Student: The target is an AraC family transcriptional regulator from an unclassified Paenibacillus.

Target sequence: MDQQNDGDQASQPHLDESRQLRHAEKMMHWIEEHYTDEIKLNHMADDIHLSKSYASRIFQQETGSSITDYVTARRLKQAYFCAGNDNSVR

Starting binder: PSPEARLRRRARRIWRRARRRLEEEFGPELVAEMAPRVLEAIKEIAERLKEELARTGSEEEADRAARELAEKHFEEIRREIEEFVRRARQ

The predicted pose of the binder on its target:
């Protein structure tokens, strides 16, 4: 993975590394509030004012994981926690 | 790329081995769940690189200090995942 690969994207947020980090943190906070719903990348990108391709690239760059993997992991944590409480029928 | 961008990219590179080792032990989904904590670790590693370069002028010393900090975060994150798994089995 080289630098940013913006392709034909028109979105050009400031590319300072500290801003990229803050954007990844914003995405994680957004996912925390929405992971139980159907996640649509363009809705998240719109809510935090980023382009879809930038959001996807920066999340993986900063965290090492794709947005999809992170959402899956958060849902599994919730299911795992609920199975320990009473969410599972036994 | 700015000096901060270079340092953060280098911190992410240093962390990549730790992530692979965690994924080998626990699987990629449990490690992805730790993304907020991983991001915090990468931030600290990048700051450590910056501080040591400013103090010593030595890339080698900064790299060594950063790798030591990465190992400390690796052990902390490893312990956190082990604790989560242990509690989830109850």

The structures and binding outcomes we discuss are all computed, not measured.

What does R12→D do to the binder?

Tutor: R12, on helix 1, forms salt bridges with target E17 and E62, and both touches Q61 and hydrogen-bonds to its backbone. The change is strongly disfavored by the calculation, with no reliable pose. Aspartate probably brings repulsion where arginine paired with two acids.

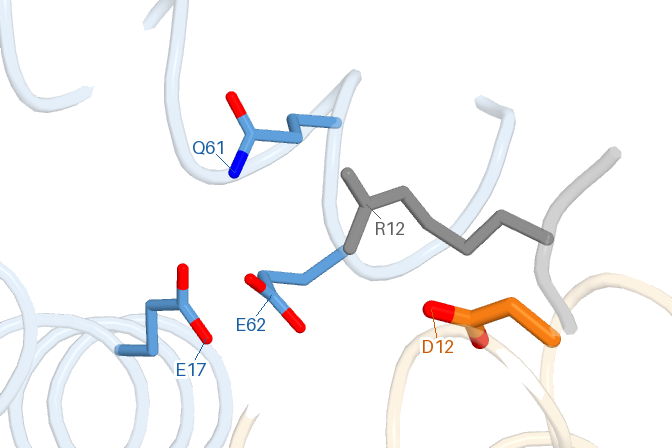
R12→D beside target E17, Q61 and E62, with the old side chain gray, the new one orange and target residues blue. Here and below, any dashes link polar atoms that lie close in one sampled model; the discussion ignores those that don't recur across predictions.

Student: What about E4→K/R12→Y/A88→W?

Tutor: Besides R12's contacts, E4 grazes target E17, and A88 on helix 3 rests against target Y80. This variant comes out far behind in the prediction and lacks a dependable placement. Losing R12's charge could explain that, though the changes cannot be separated.

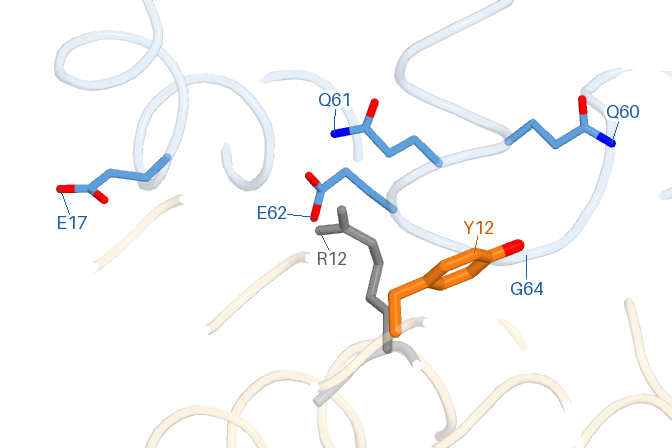
R12→Y with target E17, Q61 and E62.

Student: And R12→E/R19→H/A88→Y?

Tutor: This combination also replaces R19, which lies against target G64. It is less likely to bind, by the model, and its position is uncertain. An acid facing target E17 and E62 is one plausible cause.

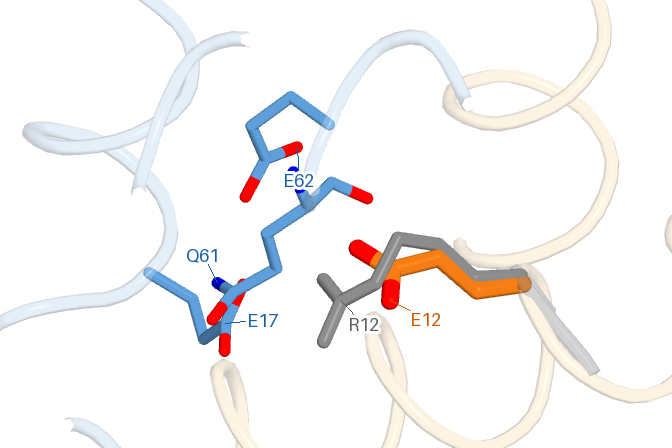
R12→E overlaid on the starting pose, near target E17, Q61 and E62.

Student: How does L39→R fare?

Tutor: L39, on helix 2, nestles against target L21, M28 and E62. Arginine is disfavored, and no convincing complex emerges. Despite the nearby acid, this largely greasy patch probably accommodates a charge poorly.

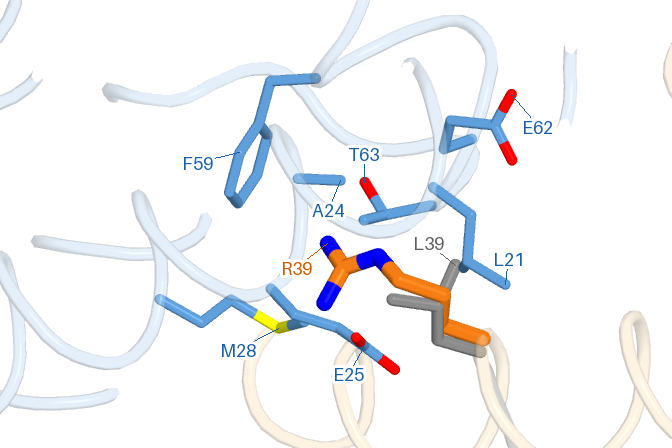
L39→R overlaid on the starting pose, among target L21, M28 and E62.

Student: What happens with E29→W?

Tutor: E29, on helix 2, only brushes target T72, A73 and L76. The prediction is about level. Tryptophan lies against target T72 and L76, while binder R8 trades packing on target E17 for a hydrogen bond to its backbone. The added contact brings no evident gain.

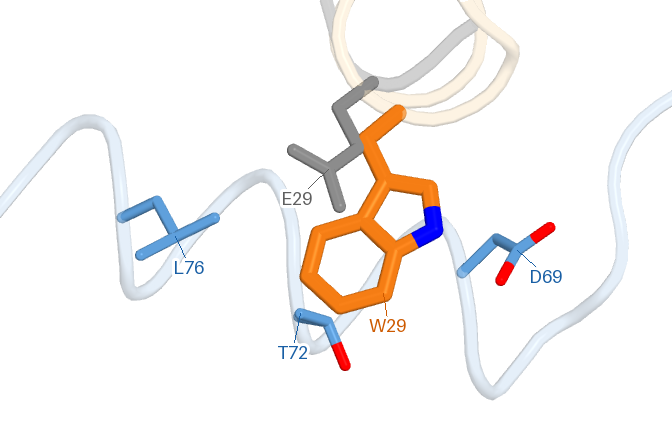
E29→W with target D69, T72 and L76.

Student: How about A5→M/R8→N/E33→P?

Tutor: A5 touches target E17. R8 touches target L21 and pairs with E17 and E62, while E33 meets target A73 and pairs with K77. The variant comes out behind, without a trustworthy pose. Proline may disturb helix 2, but no single change is isolated.

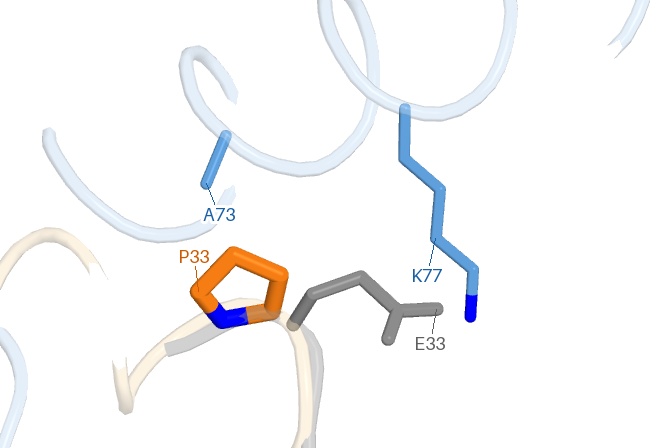
E33→P with target A73 and K77.

Student: And R8→V/R12→H/L39→R?

Tutor: These replace two arginines facing target E17 and E62, and the leucine against L21 and M28. Binding is less likely, by the model, which cannot place the binder with confidence. L39→R was disfavored alone, and lost salt bridges may contribute.

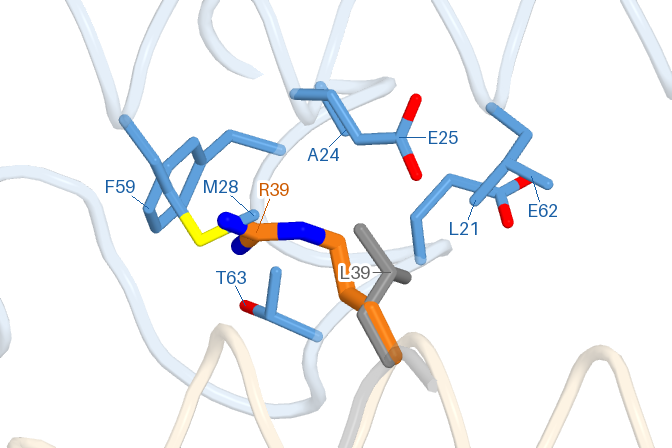
L39→R from this combination, overlaid on the starting pose near target L21, M28 and E62.

Student: What does V38→N do?

Tutor: V38, on helix 2, makes only glancing contact with target T63. The calculation disfavors asparagine and yields no reliable pose. So faint a contact hardly explains this; perhaps valine supports the binder's own fold.

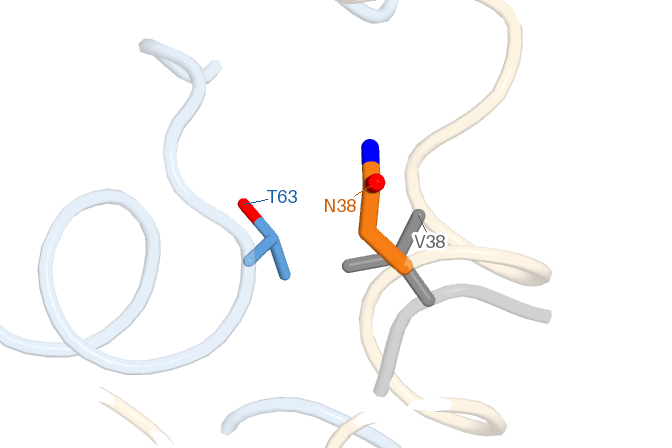
V38→N with target T63.

Student: What of R12→E/E33→Q/A88→V?

Tutor: The original residues meet target E17, Q61 and E62, then A73 and K77, then Y80, respectively. The variant falls behind in the prediction, with its docking unresolved. Charge reversal at position 12 is again a suspect, though not a proven one.

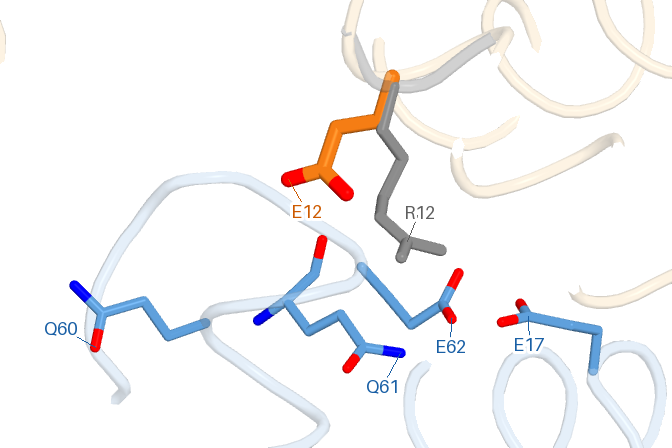
R12→E from this combination, overlaid on the starting pose near target E17, Q61 and E62.

Student: And E4→R alone?

Tutor: E4, near the start of helix 1, skims target E17. The calculation is essentially indifferent, so the starting design remains the incumbent. Arginine finds no lasting contact, suggesting this position is too peripheral for its charge to matter.

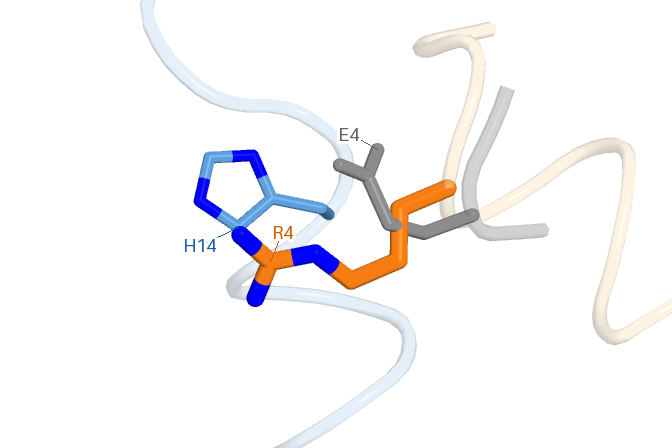
E4→R with target H14.

Student: What about E29→L?

Tutor: This is the glutamate at the fringe of target T72, A73 and L76. Leucine is strongly favored by the calculation, and the variant becomes the incumbent. L29 settles against target D69, T72 and A73. Elsewhere, binder R9 pairs with target E17 and binder F84 reaches target F81, although binder E40 approaches the like-charged target E25. Leucine probably fits this surface better than tryptophan, and removing an acid near D69 cannot be the whole story, since tryptophan did that too.

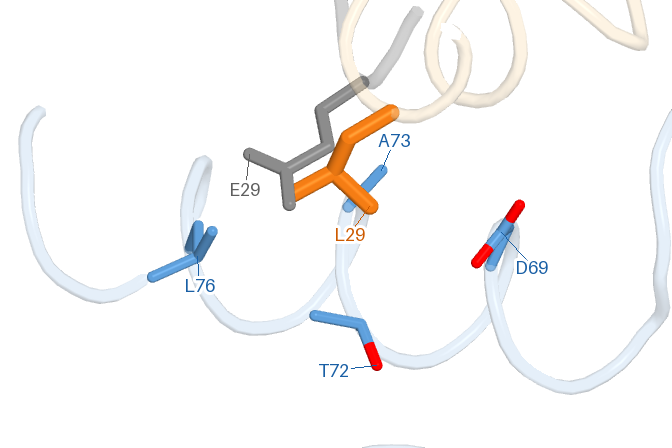
E29→L with target D69, T72, A73 and L76.

Student: With L29 in place, what does R19→E do?

Tutor: R19 sits on helix 1 against G64, in a target loop. Glutamate comes out behind in the prediction. It still touches G64, while binder A88 loses contact with target F81 and binder E40 moves away from target E25. These shifts offer no clear explanation.

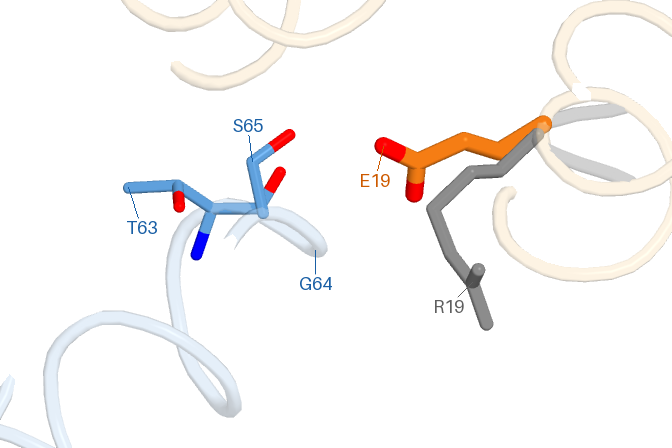
R19→E with target T63, G64 and S65.

Student: And A35→R?

Tutor: A35, on helix 2, tucks against target T63 and Y70. The variant is much less likely to bind, by the model, and has no credible pose. There is probably too little room for a long, charged side chain.

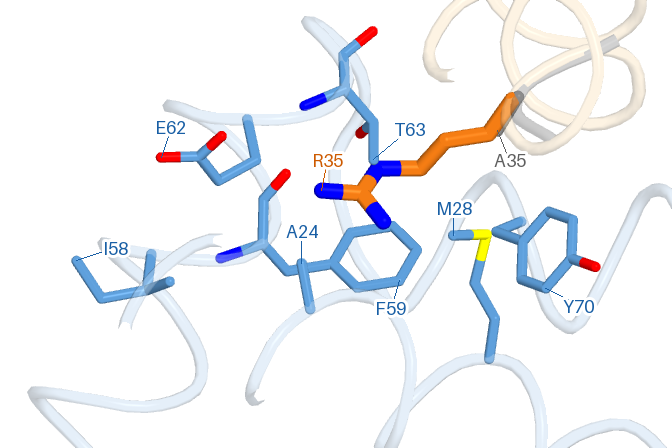
A35→R overlaid on the incumbent's pose, near target M28, T63 and Y70.

Student: How does R8→N/R9→K/E33→Q do?

Tutor: In the incumbent, R8 touches target L21, pairs with E62 and hydrogen-bonds to E17's backbone. R9 pairs with target E17, and E33 touches target A73 and pairs with K77. The prediction barely moves, so the incumbent stays. N8 hydrogen-bonds to target E62, K9 has no stable partner, and Q33 leans on target K77. Binder A88 gains a backbone hydrogen bond to target Y80, while contacts with F81 disappear. Those three salt bridges seem dispensable in this combination.

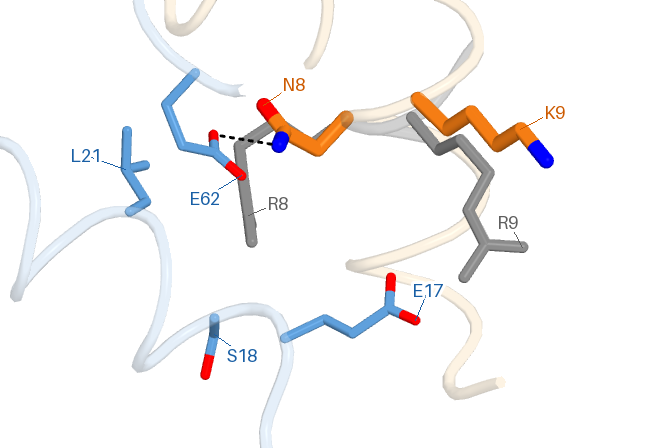
R8→N/R9→K with target E17, S18, L21 and E62.

Student: What about A18→P/E23→R/E33→L?

Tutor: On helix 1, A18 has no persistent target contact and E23 grazes target G64. E33 meets target A73 and K77. The variant comes out ahead in the prediction and becomes the incumbent. P18 and R23 add no contacts, while L33 lies against target A73 and K77. Binder R19 gains a hydrogen bond to target G64's backbone and binder V38 packs against target T63, though the L39 and A88 contacts with target E62 and F81, respectively, are lost. This variant alone cannot assign the credit.

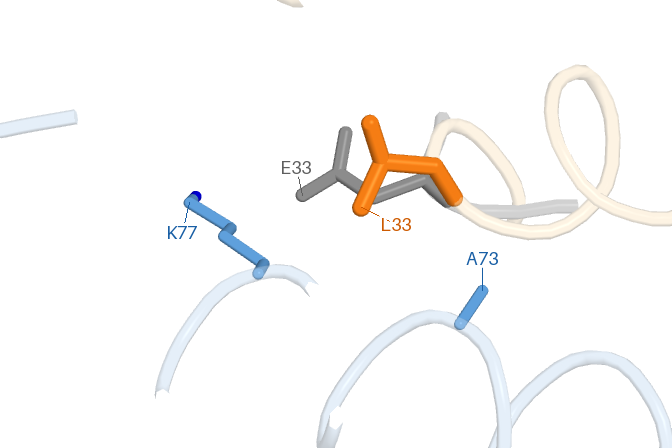
E33→L with target A73 and K77.

Student: What if that position reverts, with L33→E?

Tutor: L33 covers target A73 and K77. The reversion is disfavored by the calculation. Glutamate restores the salt bridge to K77 but loses A73. This isolates a benefit of leucine, probably because packing on alanine and lysine's hydrocarbon stem outweighs an exposed ion pair.

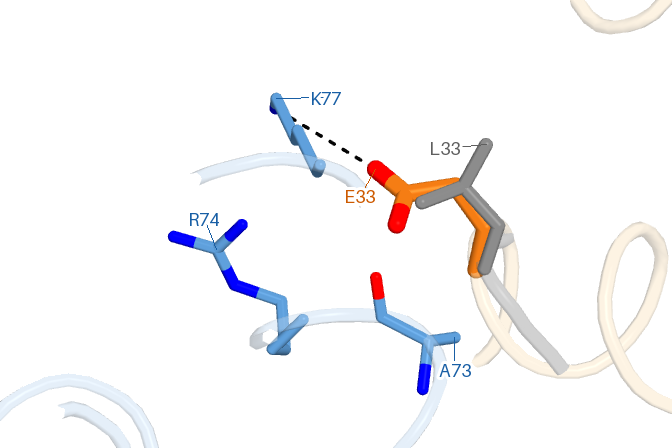
L33→E with target A73, R74 and K77.

Student: And R8→S?

Tutor: R8 now rests on target S18 and L21. Serine comes out far behind in the prediction. It touches target E17 instead. Binder R19 loses its hydrogen bond to target G64, binder V38 and L39 leave target T63, and L39 regains target E62. Serine may be too short to hold this arrangement. Asparagine, tolerated in one earlier combination, could still reach target E62.

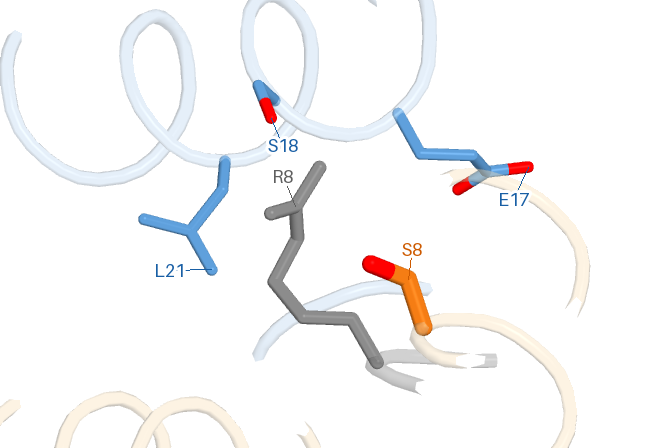
R8→S with target E17, S18 and L21.

Student: Which design is best overall?

Tutor: The one carrying A18→P/E23→R/E29→L/E33→L. By the model, it is far more likely to bind than the start, and its interface is predicted with confidence.

Its sequence: PSPEARLRRRARRIWRRPRRRLREEFGPLLVALMAPRVLEAIKEIAERLKEELARTGSEEEADRAARELAEKHFEEIRREIEEFVRRARQ

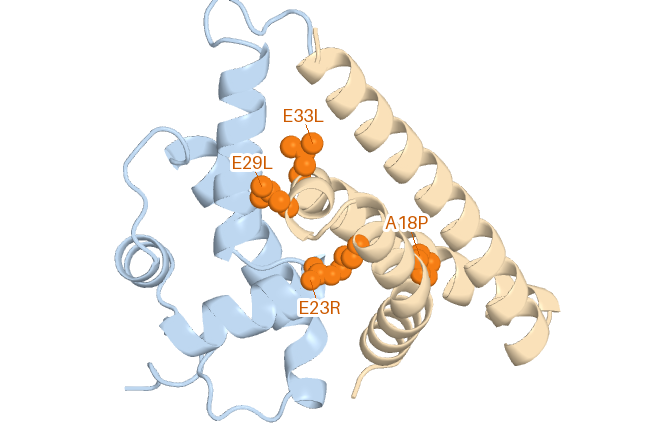
The final complex, with the target pale blue, the binder pale orange and side chains that differ from the start as orange spheres.

Student: So what does this target want from a binder?

Tutor: The predictions favor a positive helix 1 beside a largely nonpolar face on helix 2. On helix 1, they favor R12 against target E17 and E62, R19 over glutamate at target G64, and more reach than serine offers at position 8.

On helix 2, they favor leucines at 29 and 33, covering target D69, T72, A73 and K77. They also favor small A35 against target Y70, V38 by target T63, and L39 on target L21 and M28. Binder P36, K43 and F84 contact target M28, E25 and Y80, respectively, but are untested.

The calculations argue against acids at 12 and 19, arginine at 35 or 39, and asparagine at 38. Neither extra bulk nor a salt bridge guarantees a predicted gain: leucine does better than tryptophan at 29 and better than glutamate at 33.